# Reading a Nanobody Interface on a Rhodanese Domain

## The target surface under the binder

The target is a rhodanese domain-containing protein from Bacteria candidate phyla. The binder is a nanobody, which reaches the target through three loops: CDR1, CDR2 and CDR3. In what follows, structures and binding effects alike are inferred by computation; none has been observed in an experiment.

Target sequence: MKPKDLKSKITNKEEFILLDVREREEFEPENTIPGAQNMPMGKVFLEAAKGNLPKDKKIITICKKGGRCEIVARELEKKGYDIEHLEGGIDAWKEEAS

Starting binder sequence: QVQLVESGGGLVQAGGSLRLSCAASRRTSSINYMAWFRQAPGKEREFVAKIFWFFGETTYGDSVKGRFTISRDKGKNTVYLQMDSLKPEDTAVYYCAASLEGVVSNSEEDYKYWGQGTQVTVSS

In silico complex, binder last:
Amino acid sequence: MKPKDLKSKITNKEEFILLDVREREEFEPENTIPGAQNMPMGKVFLEAAKGNLPKDKKIITICKKGGRCEIVARELEKKGYDIEHLEGGIDAWKEEAS
Amino acid sequence: QVQLVESGGGLVQAGGSLRLSCAASRRTSSINYMAWFRQAPGKEREFVAKIFWFFGETTYGDSVKGRFTISRDKGKNTVYLQMDSLKPEDTAVYYCAASLEGVVSNSEEDYKYWGQGTQVTVSS
Repeated sequence: MKPKDLKSKITNKEEFILLDVREREEFEPENTIPGAQNMPMGKVFLEAAKGNLPKDKKIITICKKGGRCEIVARELEKKGYDIEHLEGGIDAWKEEAS
Repeated sequence: QVQLVESGGGLVQAGGSLRLSCAASRRTSSINYMAWFRQAPGKEREFVAKIFWFFGETTYGDSVKGRFTISRDKGKNTVYLQMDSLKPEDTAVYYCAASLEGVVSNSEEDYKYWGQGTQVTVSS
């Protein structure tokens, strides 16, 4: 999804799961979307295999530029998750917010 | 609708421990976050801790970091607050809260559902 679409979901107080899939060392409150849960890409795959991710709730993945979060979204979509990534990542989000 | 019922409050000596529970009265598949807040006499309601329901990722207020632990039991639709090394300053009414939203802060305004509160009193 595009940054504009995610802003609309947040403004409308919609129900979804927002995952920042960057490594913990990259994660800071100032460099992510408020409310995002930091869960590194490898841990996301591990938790999905344990059955700890819902398949009946939309999941939105974010990272810095959109690469890692796209990989996560693509792989989990193959497993039946309602999941998509933020196009252009946090960098694109910050440009839209400005 | 979500109904939240707190339990486990009481009187405890400084340095002691207490465990609060908060049971949700419906399925929690729609709940994203559960949290604890507290309000001491004459003070504003203060964020204590929150947990992301699905993965168990936790966030704590600065005044309770290292002493309090939030956890959940998915099978019981219940969240817990383990309070260790209690101080008189921890005396407050403790509230359980829940949010269905994708994005929440540590602000009480992001939570739509609240329990009735349970009193915790820490004596010196």

Residues are numbered straight along each chain as shown. The binder covers a patch with a greasy middle, formed by target Ile17, Leu19, Met39, Leu53 and Pro54. Around it lie charged and polar residues: target Lys13, Glu14, Glu15, Gln37 and Lys57. In the starting model, CDR1 sits near target Phe16 and Lys57, the aromatic residues of CDR2 cover the greasy middle, and CDR3 runs along target Lys13 to Phe16 and reaches Ile10.

The starting design is the first running best. Each mutant below is compared with the running best of its moment.

## One residue from each loop, then the loop edges

Problem: A mutant carries Ser29Glu + Phe52Gln + Leu100Asn, one replacement in each CDR. All three new side chains are polar or charged. How does predicted binding respond?

Solution: The predicted effect is strongly negative, and the starting design remains the running best. There, binder Phe52 packs against target Ile17 and Gln37, Leu100 rests on target Glu15, and Ser29 has no steady contact. The mutant has no reliable modelled placement, so its new contacts cannot be read. A likely factor is that polar Gln52 is a poor match for greasy Ile17, but the three replacements are not separated.

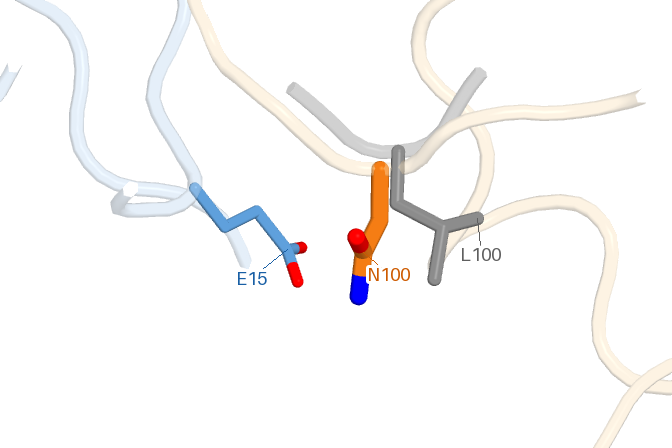
Close-up of Leu100Asn near target Glu15, with the old side chain gray, the new one orange and the target's residues blue. Here and below, any dashes link polar atoms that lie close in one sampled model; the text follows the consensus of the predictions, so the two can differ.

Problem: Next come Asn32Gln in CDR1 and Gly102Ile in CDR3, made together. One lengthens a polar side chain; the other adds a bulky side chain where there was none. What follows?

Solution: Predicted affinity is much lower, and the running best is unchanged. In it, the side chain of binder Asn32 hydrogen-bonds to the backbone of target Phe16 and also to Lys57, while Gly102 pairs backbone to backbone with target Glu14. The model cannot settle on a pose for the mutant. Bulk at position 102 may crowd the close approach to Glu14, though Asn32Gln could share the blame.

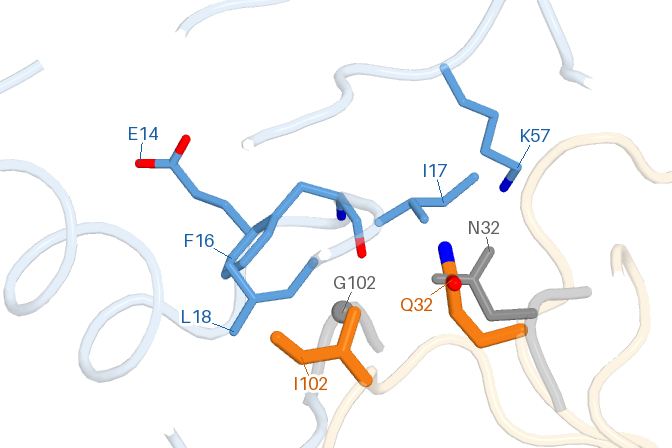
Close-up of Gly102Ile and Asn32Gln, with target Glu14, Phe16, Ile17, Leu18 and Lys57.

Problem: Consider Glu57Asn + Glu101Ala. Each replacement removes a negative charge, one at the edge of CDR2 and one in CDR3. Is that a gain or a loss?

Solution: The predicted effect is positive, and both replacements are carried forward in a new running best. Binder Glu57 only grazes target Gln37 and Asn38; Asn57 packs on Gln37, and its side chain hydrogen-bonds to the backbone of Asn38. Ala101 still touches target Lys13, as Glu101 did, and the unchanged Phe55 now also meets target Glu47. The neutral, polar Asn57 probably suits this polar edge, although the pair was tested only together.

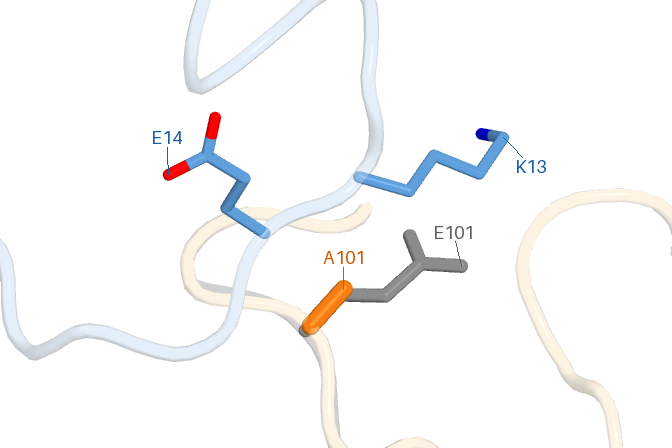
Close-up of Glu101Ala, with target Lys13 and Glu14.

## The aromatic patch of CDR2

Problem: A mutant combines Ser30Asp in CDR1 with Phe52Leu + Phe55Leu in CDR2. The two Leu residues stay greasy but have no ring. Is grease alone enough?

Solution: Predicted affinity falls a long way, so the running best stays. In that design, Phe52 packs on target Ile17 and Gln37, and Phe55 on target Leu19, Met39, Glu47 and Leu53. Ser30 bonds to target Lys57 through its backbone. No trustworthy pose emerges for the mutant. The loss of two flat aromatic faces is a plausible cause, but Ser30Asp changes at the same time.

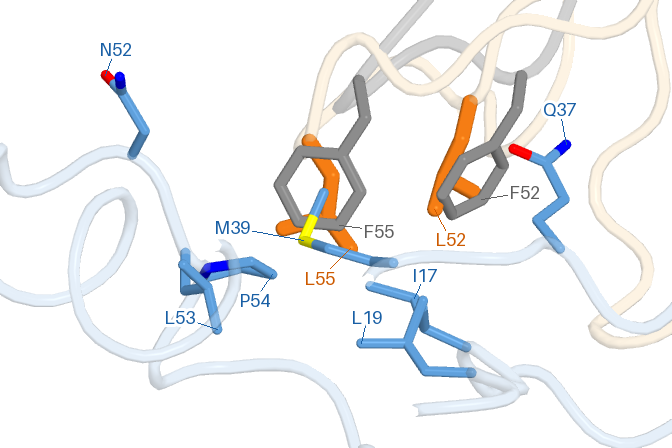
Close-up of Phe55Leu and Phe52Leu, with target Ile17, Leu19, Gln37, Met39, Asn52, Leu53 and Pro54.

Problem: Now take Ser29Tyr + Phe54Pro + Ala101Pro, which puts a ring into CDR1 and a proline into each of the other two loops. Does the interface tolerate this?

Solution: The predicted effect is again strongly negative, and the running best holds. Its Phe54 packs on target Ile17, Pro54 and Lys57, its Ala101 touches target Lys13, and its Ser29 merely brushes target Asp56 and Lys57. The mutant's position on the target is not predicted with any certainty. Proline at binder position 54 lacks the aromatic ring that covers this area, which may contribute.

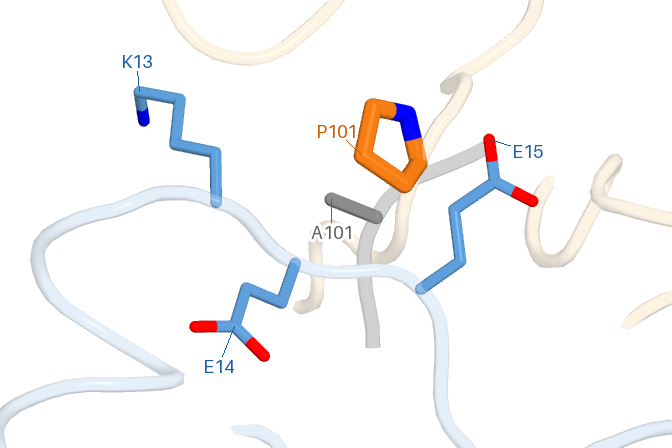
Close-up of Ala101Pro, with the variant laid onto the earlier design's pose, beside target Lys13, Glu14 and Glu15.

Problem: The next mutant is Phe54Tyr + Phe55Tyr + Leu100Arg. Two rings stay but gain a polar group, and CDR3 gains a positive charge. Which way does the prediction move?

Solution: Predicted affinity is much higher, and all three replacements join the running best. Tyr54 keeps its packing on target Ile17 and Pro54 but gives up Lys57. Tyr55 holds target Met39 and Glu47, drops Leu19 and Leu53, and gains Lys43. Arg100 still packs on target Glu15, and the unchanged Val103 loses Phe16. The gain may come from rings that tolerate polar neighbors, but no replacement can be credited alone.

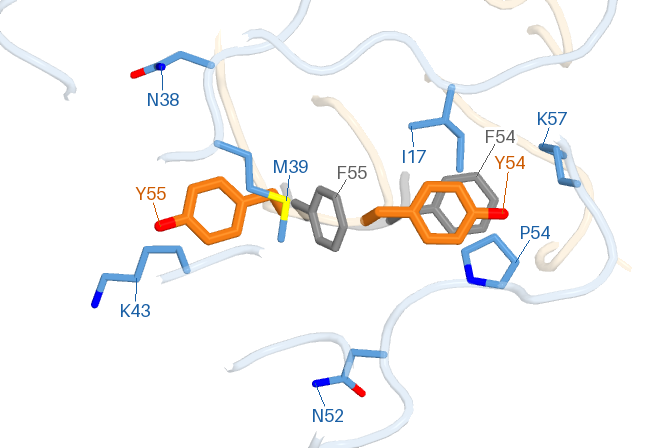
Close-up of Phe55Tyr and Phe54Tyr, with target Ile17, Asn38, Met39, Lys43, Asn52, Pro54 and Lys57.

Problem: Phe52Thr + Tyr55Met takes two rings out of CDR2. One position receives a small polar residue, the other a flexible greasy one. What is the result?

Solution: Predicted affinity is far lower, and neither replacement is kept. Phe52 covers target Ile17, Leu19 and Gln37; Thr52 retains only Gln37. Met55 loses target Lys43 and Glu47, though it keeps Met39, packs on Gln37 and Asn38, and forms a backbone hydrogen bond to Gln37. Nearby, Asn57 loses both its packing on Gln37 and its bond to the Asn38 backbone. Thr52 is probably too small to cover the greasy strand, and new contacts elsewhere do not make up the difference.

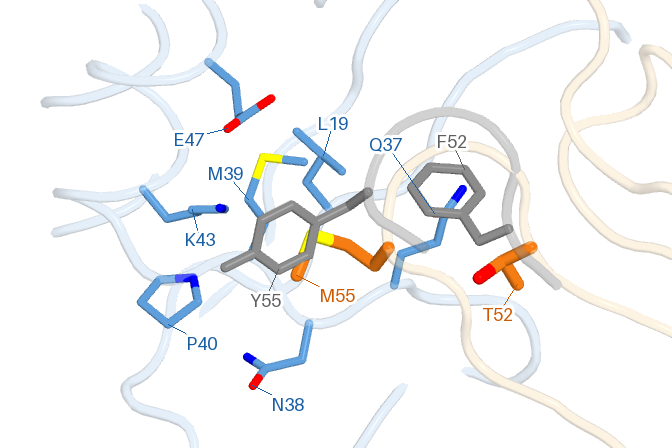
Close-up of Tyr55Met and Phe52Thr, with target Leu19, Gln37, Asn38, Met39, Pro40, Lys43 and Glu47.

## CDR2 beside the CDR3 turn

Problem: Asn32Gln + Phe52Trp + Gly102Pro touches all three loops. The ring at position 52 gets larger, and the glycine becomes a proline. Does the prediction improve?

Solution: The predicted effect is negative, plainly rather than drastically, and the running best stands. Gln32 keeps its bond to the backbone of target Phe16 but loses the one to Lys57. Trp52 trades Ile17 for Met39. Pro102 packs on target Phe16 and Gly35 but lacks the backbone bond to Glu14. Arg100 even gains a salt bridge with target Glu15. Losing hydrogen bonds in CDR1 and CDR3 may outweigh that gain.

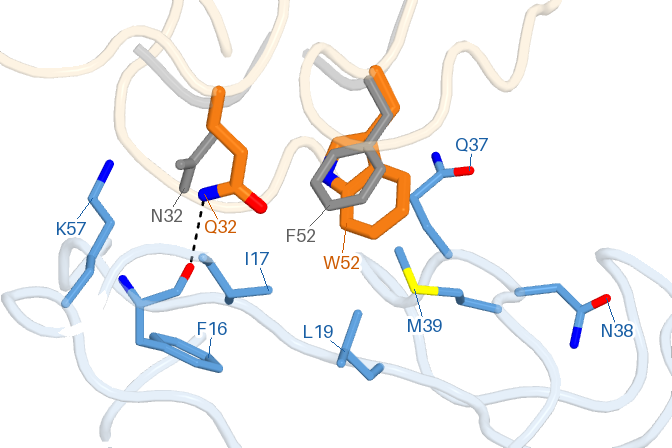
Close-up of Phe52Trp and Asn32Gln, with target Phe16, Ile17, Leu19, Gln37, Asn38, Met39 and Lys57.

Problem: Tyr55Trp + Ala101Arg enlarges an aromatic residue in CDR2 and places a positive charge in CDR3. How does this pair fare?

Solution: It fares badly: the predicted effect is strongly negative, and the running best does not change. Trp55 leaves target Lys43 and Glu47 and packs on Leu19, Gln37, Met39 and Leu53 instead. Arg101 packs on target Lys13, where Ala101 only brushes past. Two positive charges held close together there are likely unfavorable, although the larger ring could matter too.

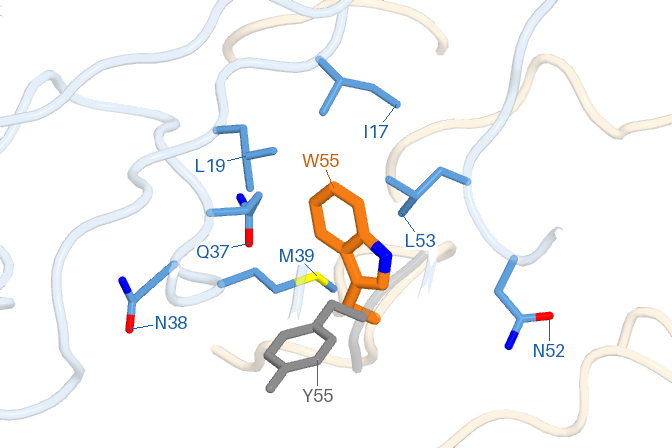
Close-up of Tyr55Trp, with target Ile17, Leu19, Gln37, Asn38, Met39, Asn52 and Leu53.

## CDR1 and the middle of CDR2

Problem: In Asn32Tyr + Phe52Asn, a ring appears in CDR1 while another disappears from CDR2. Can the two changes balance?

Solution: They do not, by this prediction: affinity drops sharply and the running best is retained. Asn32 hydrogen-bonds to the target's Phe16 backbone and to Lys57, and Phe52 packs on target Ile17, Leu19 and Gln37. The mutant's pose is too uncertain to show replacements for these contacts. Small, polar Asn52 is a doubtful cover for Ile17 and Leu19.

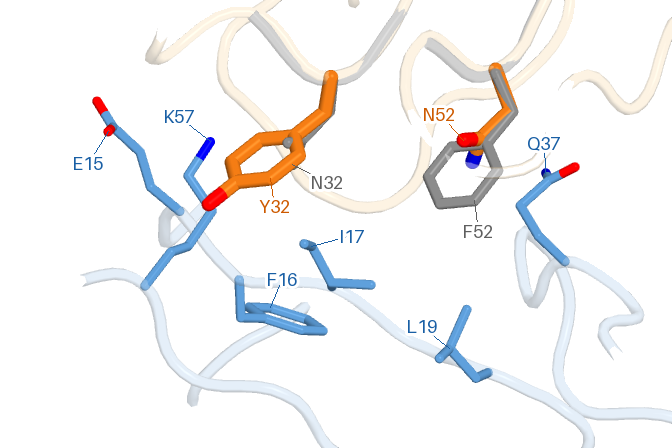
Close-up of Asn32Tyr and Phe52Asn, with the variant laid onto the earlier design's pose, near target Glu15, Phe16, Ile17, Leu19, Gln37 and Lys57.

Problem: Asn57Ala + Val103Asn removes a polar group at the edge of CDR2 and introduces one in CDR3. What does the model expect?

Solution: It expects much weaker binding, and the running best is kept. There, Asn57 packs on target Gln37 and bonds to the backbone of Asn38, while Val103 packs on target Ile10 and Gly35. The mutant's arrangement is unresolved. Polar Asn103 is probably a weaker partner for greasy Ile10, but Asn57Ala may be equally responsible.

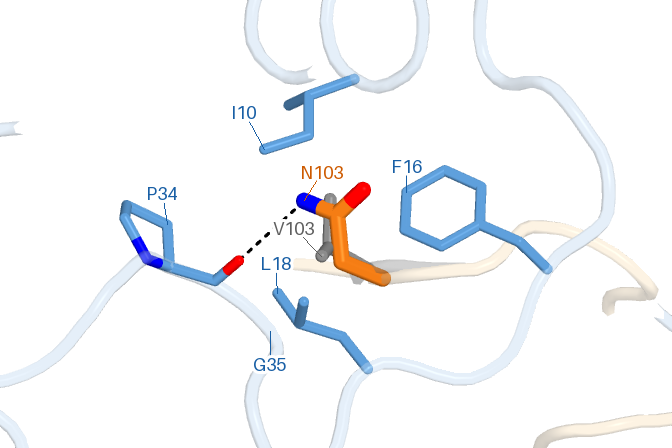
Close-up of Val103Asn, with target Ile10, Phe16, Leu18, Pro34 and Gly35.

Problem: Tyr54Phe + Tyr55Leu removes polar groups from both positions and leaves a ring at only one. Where does predicted affinity go?

Solution: It goes lower, by a plain margin, so both tyrosines remain in the running best. Phe54 keeps target Ile17 and Pro54 and adds Lys57. Leu55 keeps Met39 and Glu47, exchanges Lys43 for Leu53, and Val103 gains Phe16. The contacts are nearly as many as before, so they do not explain the drop by themselves; the missing ring at position 55 is one possible reason.

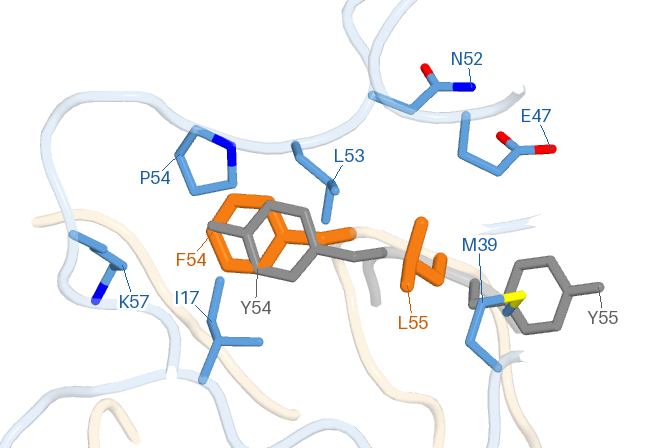
Close-up of Tyr55Leu and Tyr54Phe, with target Ile17, Met39, Glu47, Asn52, Leu53, Pro54 and Lys57.

## All three loops revisited

Problem: Asn32Tyr + Phe52Asn returns, now joined by Arg100Asn in CDR3. Does the third replacement alter the picture?

Solution: The predicted effect is strongly negative, as it is without Arg100Asn, and the running best survives. The established contacts are those of Asn32 with target Phe16 and Lys57, Phe52 with Ile17, Leu19 and Gln37, and Arg100 with Glu15. The mutant again lacks a dependable pose. Asn100 offers no positive charge to Glu15, so a rescue from this side seems unlikely.

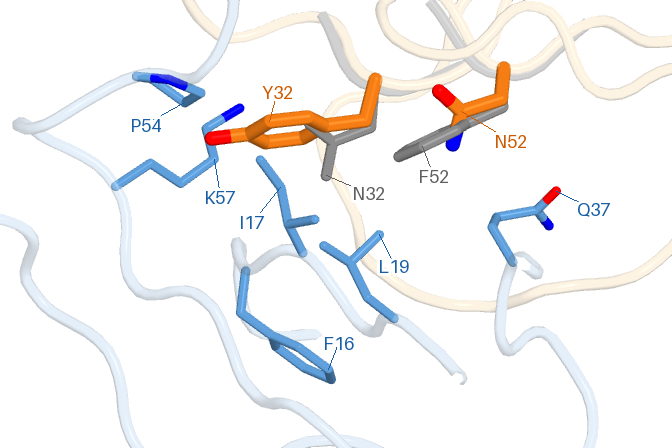
Close-up of Asn32Tyr and Phe52Asn, with the variant laid onto the earlier design's pose, near target Phe16, Ile17, Leu19, Gln37, Pro54 and Lys57.

Problem: Tyr54Met + Gly102Glu swaps a ring for a flexible chain and gives the CDR3 turn a negative charge. Is this accepted?

Solution: Predicted affinity is much lower, and the running best continues. Tyr54 packs on target Ile17 and Pro54, and Gly102 shares its backbone bond with target Glu14. The model does not place the mutant convincingly. Glu102 would bring a second negative charge near Glu14, a probable handicap, while the loss of the ring at position 54 remains another candidate.

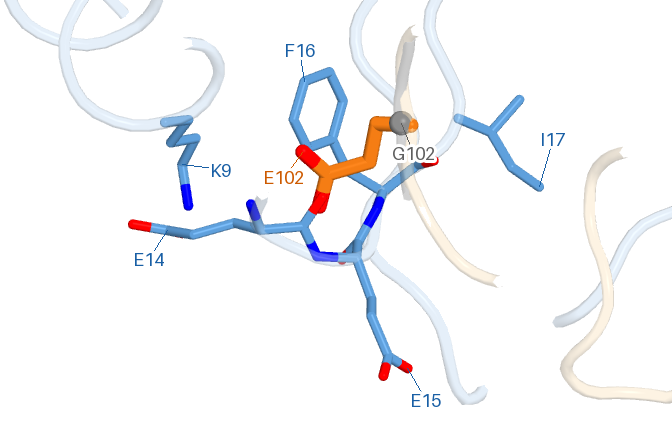
Close-up of Gly102Glu, with the variant laid onto the earlier design's pose, near target Lys9, Glu14, Glu15, Phe16 and Ile17.

Problem: Ser29Trp + Asn57Tyr + Ala101Ile adds size in every loop. Does more side chain mean more binding?

Solution: Not here: the predicted effect is strongly negative, and the running best is untouched. Trp29 finds no steady partner. Tyr57 only skims target Arg24, Phe27 and Gln37, losing Asn57's packing and its bond to the Asn38 backbone. Ile101 does pack on target Lys13, and Arg100 gains a salt bridge with Glu15, yet Tyr55 loses Glu47. The bulky Tyr57 probably fits the polar edge less well than Asn57.

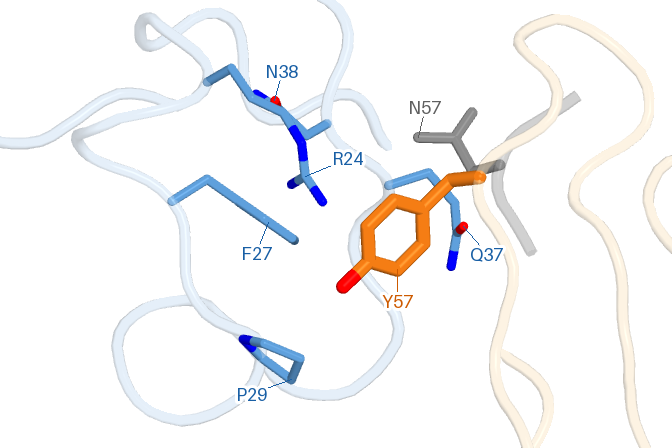
Close-up of Asn57Tyr, with target Arg24, Phe27, Pro29, Gln37 and Asn38.

Problem: Phe52Asp + Gly102Thr sets a charge in the middle of CDR2 and a branched side chain at the CDR3 turn. What is the consequence?

Solution: Predicted affinity is far lower, leaving the running best in place. It relies on Phe52 against target Ile17, Leu19 and Gln37, and on Gly102 bonded to the Glu14 backbone. No clear pose is available for the mutant. A charged Asp52 facing Ile17 and Leu19 is likely costly, though Gly102Thr is not cleared.

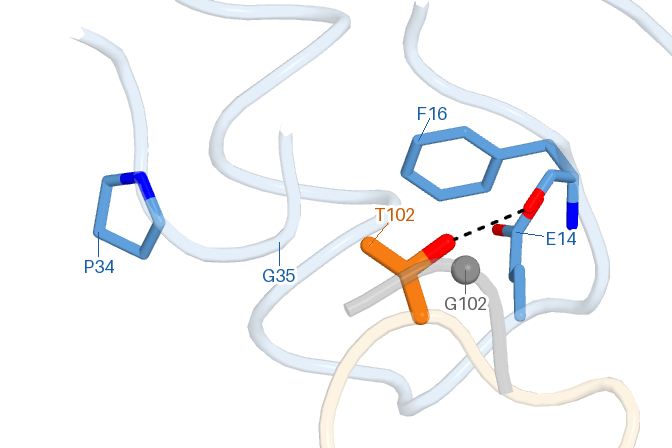
Close-up of Gly102Thr, with target Glu14, Phe16, Pro34 and Gly35.

Problem: Asn32Asp + Asn57Asp + Gly102Ser makes three small changes in size, two of which add negative charge. Are small changes safe?

Solution: The predicted effect is strongly negative, and the running best is not replaced. Its Asn32 bonds to target Lys57 and the Phe16 backbone, Asn57 to the Asn38 backbone, and Gly102 to the Glu14 backbone. The mutant has no settled pose. An acid near Lys57 might have been expected to help, so charge alone does not explain this result.

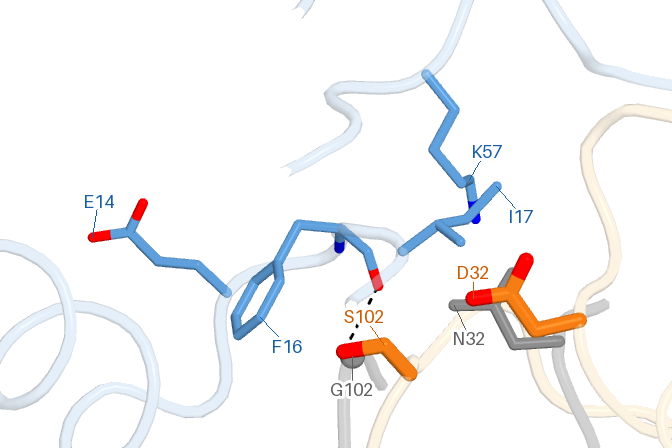
Close-up of Gly102Ser and Asn32Asp, with target Glu14, Phe16, Ile17 and Lys57.

## The overall best design

The overall best is the starting design with Phe54Tyr + Phe55Tyr + Glu57Asn + Leu100Arg + Ala at position 101 in place of Glu. Its predicted affinity is much higher than that of the start, and its modelled interface is confident.

Final binder sequence: QVQLVESGGGLVQAGGSLRLSCAASRRTSSINYMAWFRQAPGKEREFVAKIFWYYGNTTYGDSVKGRFTISRDKGKNTVYLQMDSLKPEDTAVYYCAASRAGVVSNSEEDYKYWGQGTQVTVSS

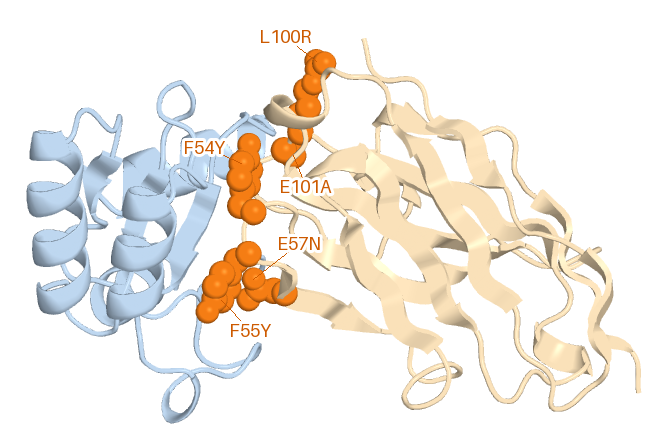
The whole final complex, with the target pale blue, the binder pale orange and the side chains that differ from the start shown as orange spheres.

## What this target wants from a binder

The predictions favor an aromatic CDR2 over the target's greasy middle. Position 52 is best left as Phe: Gln, Leu, Thr, Trp, Asn and Asp all appear in losing mutants, always with other replacements. Tyr is favored at 54 and 55, where it meets Ile17 and Pro54, and Met39, Lys43 and Glu47. Leu, Met and Trp at 55 all coincide with losses.

At the polar edges, the predictions favor a neutral Asn at 57, beside target Gln37 and Asn38, and Asn at 32, near Phe16 and Lys57. In CDR3, they favor Arg at 100 near Glu15, small Ala at 101, Gly at 102 next to Glu14, and greasy Val at 103 against Ile10. A positive charge at 101, close to Lys13, looks risky, and so does any side chain at 102: all five tried there accompany losses.

These lessons keep some doubt, because every mutant combines replacements and none isolates a single position. The safest reading is to preserve the aromatic center, the small polar contacts and the bare glycine, and to test further replacements one at a time.